User: The target is a bacterial DUF3293 domain-containing protein.

Target sequence: MNPVYFETHFKTPTYIKNWPNEFAIITAYATTGEVWTEERNNQADNNLKSELLKQSGWVERLIGYSPTTGHAEPGWATAISFDIACNIGQLFYQDAIYYVESNQLYVSFCDHRRFKVFVESFQARIESRL

Starting nanobody, numbered sequentially along the chain: EVQVVESGGGLVQPGGSLRLSCAASGFPSTSRLGNMGWYRQAPGNQHERVAIIRRDGEADFPDSVKGRFTISRDNAKNTGYLQMNSLKSEDTAVYYCATVIEDEYGNRELYWGQGTQVTVSS

Structure prediction before any mutation:
């Protein structure tokens, strides 16, 4: 698994007071090795949000970023099970998703290799204000 | 208008077999069918992955069906097939096809079928 997955931090455009006990963090932005226009990334992002809203009543904007490079990618936090999150990620051509369970942050491949790999506490990785 | 239609569901005895089809239509010839997946849902449960197949034919299965189910696709017909063998009562569910359509600009959109009932019962 690429070491870069373990450096990721998160920020929200709005304050979220109560995080669910379990939730996934998923992006639909261009995969590694591809460069998409802003419009194409926005369309994929909107299509993902629409799918997640069918699965859950809780979908919030979350931005994943590298504290080392500053690279940032919008995504969605959503209260769905680990298996459903991996299924949706796989359909949207994502290699991996993040999952939070009891304030522990994990990363997992979406395919048959899916297995929650511990990263760090979620509170240590989230900035509640921009 | 894009349509995704499942067929082939029905009632079957334990140990029996069924073949499901998933046909996608209603998109321009400049678009193509990407990832196709089969998911199932029993009443009161979340949907469960059954199989996914990429355009190049690479397939992925959960352990619950591995060795009993196979998946294939005919890209010329925009159709995927799920062969279900050695069926068990726990395979009883509504089976949904999910498919990604990719347009000429690379935009990907996910479509779900309406579902087909599979019932495994003596």
């Amino acid at each position: 698994m690429n070491p870069v997955y373990f450096e990721t931090h998160f920020k929200t455009p709005t304050y979220i007071k109560n995080w669910p006990n379990e939730f996934a963090i998923i992006t639909a932005y261009a995969t590694t090795g591809e460069v998409w226009t802003e419009e194409r990334n926005n369309q994929a992002d909107n299509n993902l949000k629409s799918e997640l809203l069918k699965q859950s009543g809780w979908v919030e904007r979350l931005i994943g970023y590298s504290p080392t490079t500053g690279h940032a990618e919008p995504g969605w936090a959503t209260a769905i099970s680990f298996d459903i999150a991996c299924n949706i990620g796989q359909l949207f051509y994502q290699d991996a998703i993040y999952y939070v369970e009891s304030n522990q942050l994990y990363v997992s491949f979406c395919d048959h290799r899916r297995f929650k790999v511990f990263v760090e506490s979620f509170q240590a990785r989230i900035e509640s204000r921009l | 208008e894009v349509q995704v239609v499942e067929s082939g569901g029905g009632l079957v005895q334990p140990g029996g077999s069924l073949r499901l089809s998933c046909a996608a239509s209603g998109f321009p010839s400049t678009s193509r069918l990407g990832n196709m997946g089969w998911y199932r849902q029993a009443p009161g449960n979340q949907h469960e992955r059954v199989a996914i197949i990429r355009r190049d034919g690479e397939a992925d299965f959960p352990d619950s069906v591995k060795g009993r189910f196979t998946i294939s696709r005919d890209n010329a017909k925009n159709t995927g097939y799920l062969q279900m063998n050695s069926l068990k009562s726990e395979d009883t569910a509504v089976y949904y096809c999910a498919t990604v359509i990719e347009d000429e600009y690379g935009n990907r959109e996910l479509y779900w079928g309406q579902g087909t009932q599979v019932t495994v019962s003596s």

All structures and binding outcomes here are computed predictions, not assay results.

In the first round, does the binder mutation L110M weaken or strengthen binding?

Expert: It weakens predicted binding, so the starting design remains the reference. L110, in CDR3, rests against target E51, L91 and F92. The methionine variant cannot be placed on the target with confidence, so its contacts are unknown, but leucine's branched shape may matter.

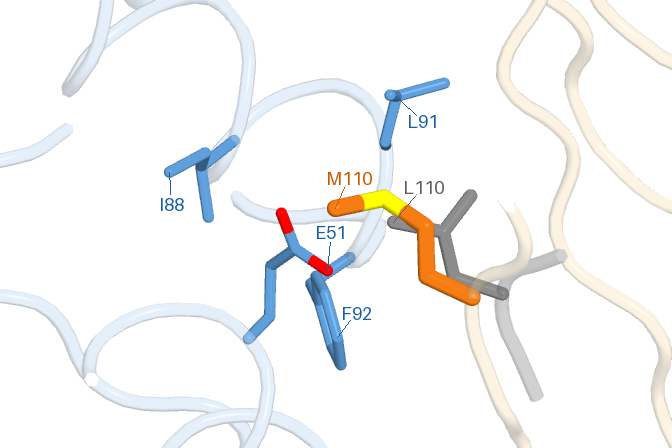
L110M near target E51, I88, L91 and F92, with the old side chain gray, the new one orange and target residues blue. The close-ups each come from a single predicted structure, whose polar contacts are dashed; only those that persist from model to model count as bonds in the text.

User: Does M36L compromise recognition of the target?

Expert: No, predicted recognition improves greatly, and this variant becomes the reference. Neither side chain at this CDR1 position keeps steady contact with the target, but neighboring binder N35 gains a hydrogen bond to the backbone of target L91. Leucine may help indirectly by settling the loop.

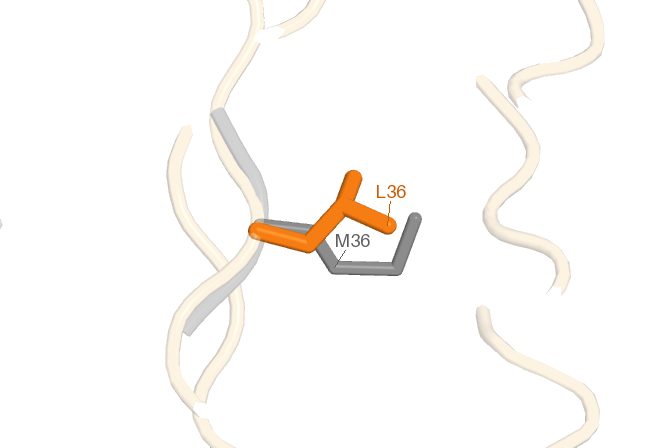
M36L, with no target residue close enough to show.

User: Should G34W be considered a downgrade from the reference?

Expert: Yes, a large predicted downgrade, and it is dropped. G34 in CDR1 only grazes target Y93, and tryptophan finds no lasting contact. The binder shifts, and its N35 loses hydrogen bonds to target Q90, L91 and Y93, suggesting that the bulky ring does not fit.

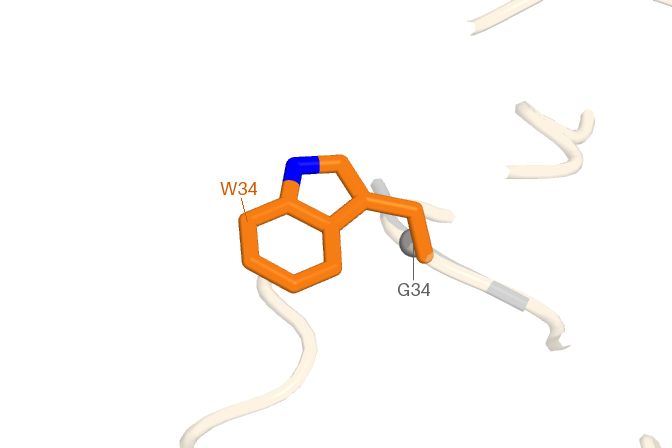
G34W, with the old binder laid onto the new pose and no target residue close enough to show.

User: Does G106Y weaken or strengthen binding?

Expert: It weakens modelled binding, so glycine stays. This CDR3 position keeps its backbone hydrogen bond to target R40, the new ring leans on that arginine, and binder R49 gains contact with target N87. These gains do not explain the decline; perhaps the loop needs glycine's flexibility.

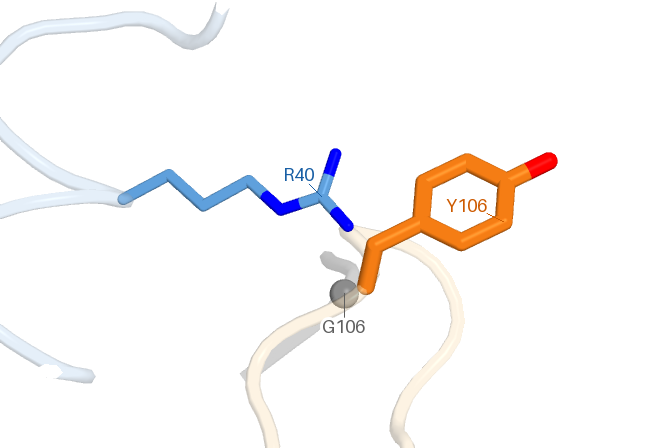
G106Y beside target R40.

User: Does R108M compromise recognition?

Expert: No, predicted recognition improves, making M36L/R108M the reference. In CDR3, arginine touches target Y93 but puts a positive charge near target R40. Methionine lies against target A44, F92 and Y93, keeping the backbone hydrogen bond to N47 and adding one to Q43. Binder E102 also gains a hydrogen bond to target Y93, though binder N35 loses its bond to target L91. Less repulsion and better nonpolar packing probably both contribute.

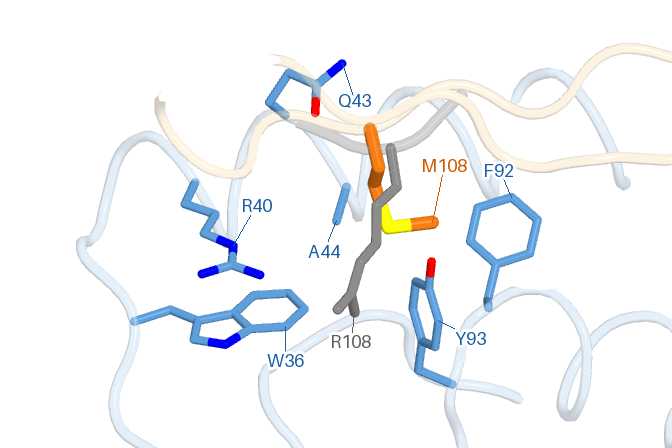
R108M among target W36, R40, Q43, A44, F92 and Y93.

User: Is I52F a downgrade from that reference?

Expert: No, it is a predicted upgrade, and the reference becomes M36L/I52F/R108M. Both side chains at this CDR2 position meet target Q90 and L91, but the aromatic ring may cover them more fully. Binder N35 also regains its hydrogen bond to the backbone of target L91.

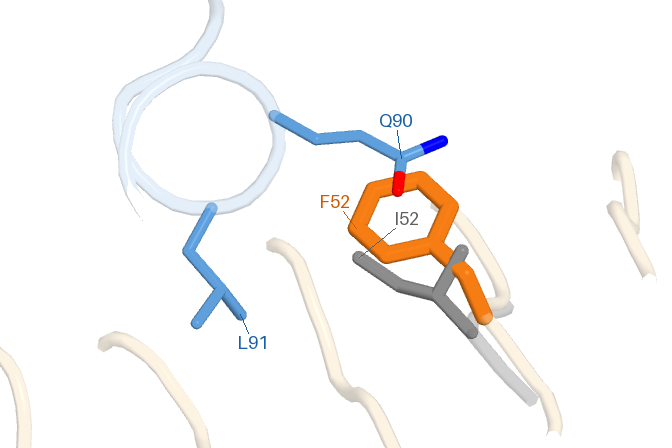
I52F beside target Q90 and L91.

User: Does G34Y weaken or strengthen binding?

Expert: It sharply weakens predicted binding and is not kept. Tyrosine presses against target Y93, which glycine only brushes, and binder E102 gains a salt bridge to target R40. Yet binder N35 loses its hydrogen bonds to target Q90, L91 and Y93, just as with tryptophan. A large residue here seems to dislodge its neighbor.

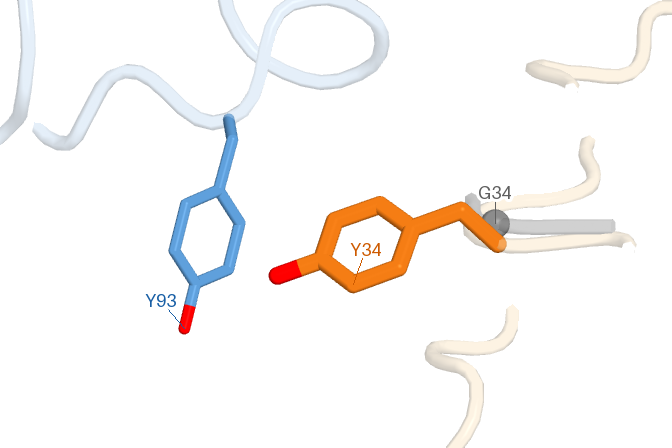
G34Y beside target Y93.

User: Does F61Y compromise recognition of the target?

Expert: No, predicted recognition is essentially unaffected, and the reference stands. Either ring at this CDR2 position only skims target H112, so the added hydroxyl appears to have little to do.

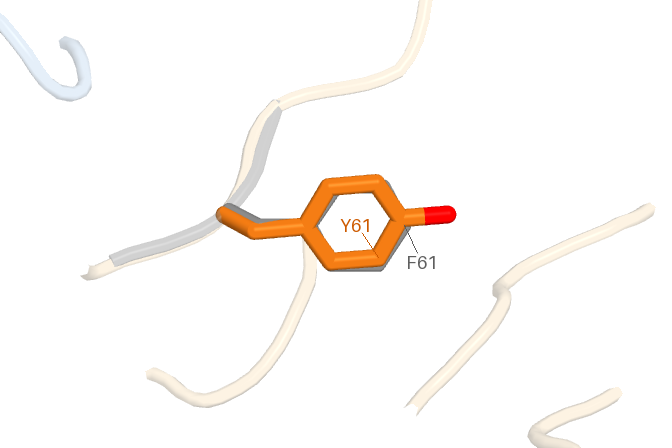
F61Y, with no target residue near enough to be drawn.

User: Should the L110I variant count as a downgrade?

Expert: Yes, it is a predicted downgrade, so leucine stays. Isoleucine still meets target E51, L91 and F92, but the surroundings adjust. Binder V100 takes over from A98 against target L91, while binder M108 loses its hydrogen bond to target Q43 and its contact with A44. Branching closer to the backbone may disturb a snug fit.

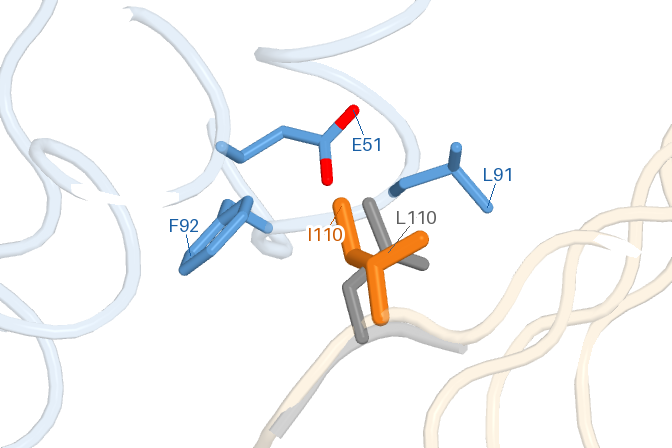
L110I with target E51, L91 and F92.

User: In the next round, does F52N weaken or strengthen binding?

Expert: It weakens computed binding, and phenylalanine is retained. Asparagine reaches target Q90 but no longer L91, and binder N35 loses hydrogen bonds to target L91 and Y93. Together with I52F, this suggests that the site prefers a large hydrophobic side chain.

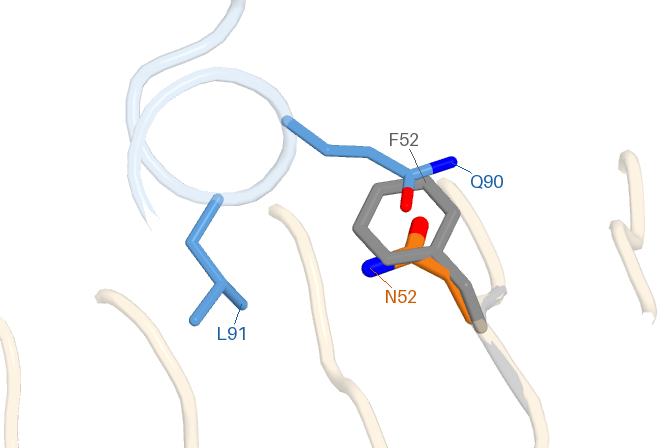
F52N beside target Q90 and L91.

User: Does E109R compromise recognition?

Expert: No, modelled recognition is about the same, and the reference is unchanged. Both glutamate and arginine at this CDR3 position make only glancing contact with target N47, which may be why reversing the charge matters little. Hydrogen bonds from binder N35 to target L91 and from binder M108 to target Q43 disappear without evident cost.

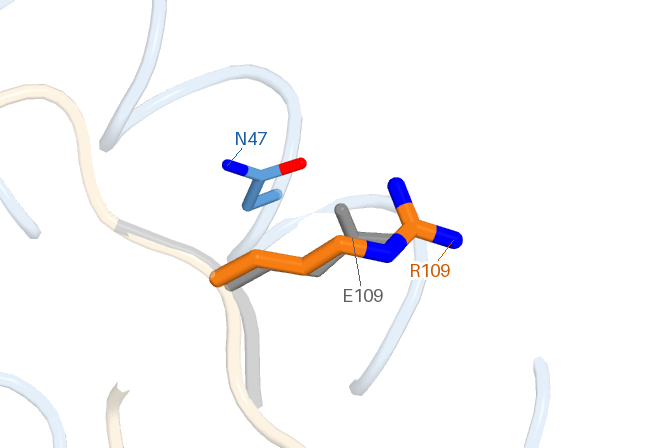
E109R near target N47.

User: Would L110F be a downgrade from the reference?

Expert: Yes, a large one in the predictions, and it is set aside. Phenylalanine touches the same target residues as leucine, and binder R49 gains contact with target N87. However, binder N35 and A98 lose their contacts with target L91, and binder M108 leaves target F92. With methionine and isoleucine also faring worse, this site appears to need leucine's shape as well as its hydrophobicity.

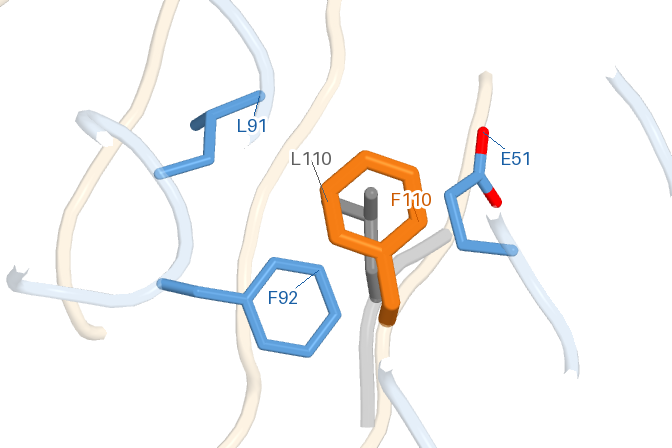
L110F with target E51, L91 and F92.

User: Does D60T weaken or strengthen binding?

Expert: It weakens predicted binding, so aspartate stays. D60 in CDR2 forms hydrogen bonds with target Q90 and with the side chain and backbone of target H112, whereas threonine merely rests on H112. Binder N35 also loses its bond to target L91, and binder M108 its contact with target A44. Aspartate's hydrogen bonds seem to outweigh any repulsion from nearby target D111.

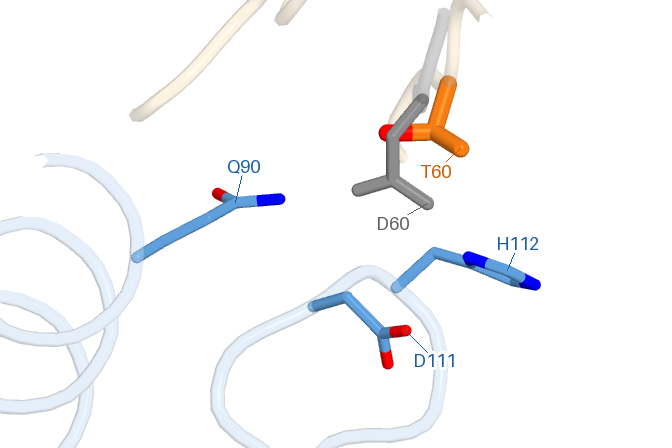
D60T with target Q90, D111 and H112.

User: Does N107R compromise recognition of the target?

Expert: No, predicted recognition holds steady, as does the reference. Arginine keeps this CDR3 position's contact with target Q43 and adds a salt bridge to target E39. Target N47 gains contact with binder E109 and trades its hydrogen bond from the backbone of binder M108 to that of L110. The salt bridge may add little because water competes for both charges.

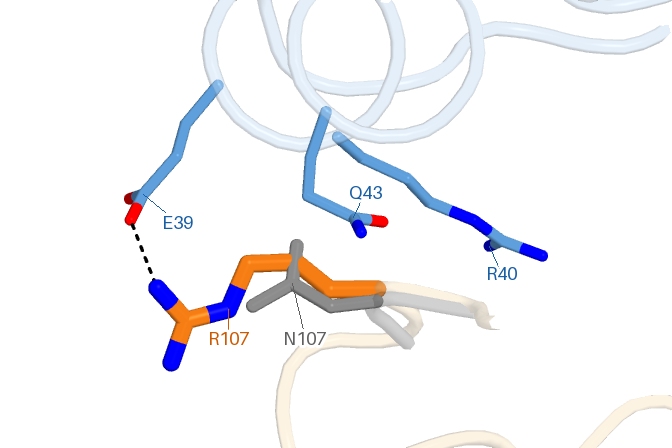
N107R near target E39, R40 and Q43.

User: Should N107Q be considered a downgrade?

Expert: No, it is predicted to be essentially a lateral move, and asparagine is kept. Glutamine likewise lies against target Q43, while binder E109 gains contact with target N47. The position seems to tolerate polar side chains of different lengths.

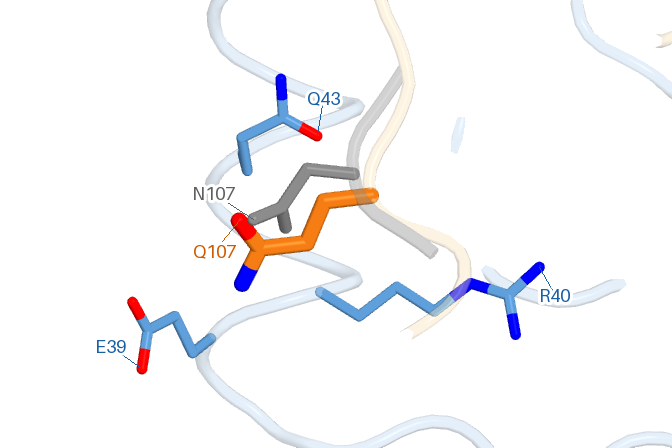
N107Q near target E39, R40 and Q43.

User: Does V100E weaken or strengthen binding?

Expert: It greatly weakens predicted binding, so valine stays. V100 in CDR3 sits against target Y93. No reliable arrangement of the complex emerges with glutamate, but a plausible cause is the cost of burying a charge beside that aromatic ring.

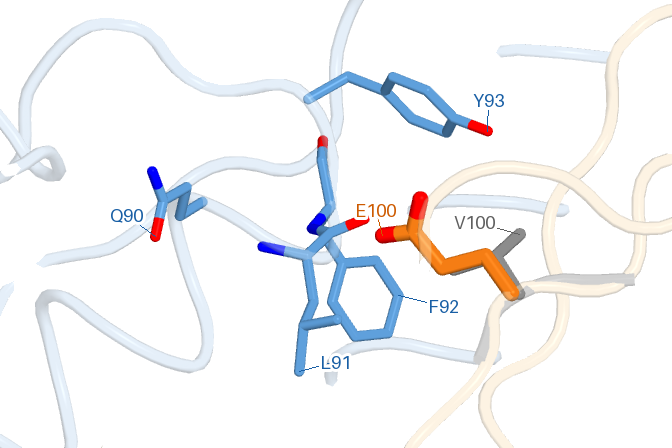
V100E laid onto the earlier design's pose, with target Q90, L91, F92 and Y93.

User: Which design is best overall?

Expert: M36L/I52F/R108M, which is predicted to bind far better than the start and has a confidently modelled interface.

Its sequence is: EVQVVESGGGLVQPGGSLRLSCAASGFPSTSRLGNLGWYRQAPGNQHERVAFIRRDGEADFPDSVKGRFTISRDNAKNTGYLQMNSLKSEDTAVYYCATVIEDEYGNMELYWGQGTQVTVSS

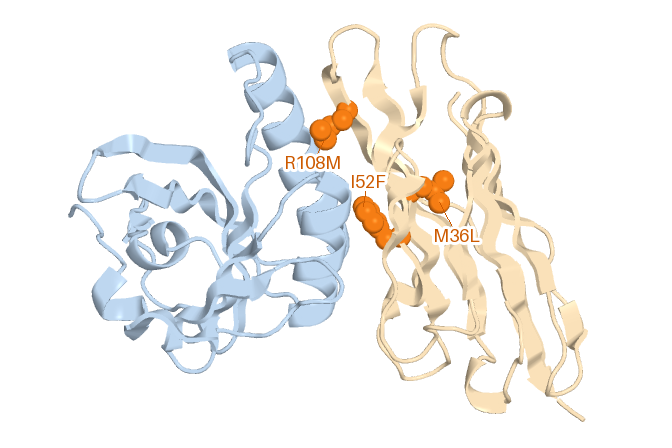
The whole final complex, with the target pale blue, the binder pale orange and side chains that differ from the start as orange spheres.

User: What does this target want from a binder?

Expert: The predictions favor well-fitted nonpolar side chains around target L91, F92 and Y93. On the binder, that means phenylalanine at 52, valine at 100, methionine at 108 and leucine at 110, with leucine at 36 apparently helping indirectly. They also favor keeping the hydrogen bonds of binder N35 to target Q90 and Y93, and of binder D60 to target Q90 and H112. The binder's framework residues Y39, Q46 and W112 also meet the target, though no round tests them.

The changes they disfavor in the binder are aromatic rings in place of G34 or G106, a small polar residue at 52, threonine at 60, a negative charge at 100, a positive charge at 108, and even similar hydrophobic substitutes for L110. Binder positions 61, 107 and 109 tolerate the mutations tried but gain nothing from them, so an added contact alone is no reason to expect tighter binding.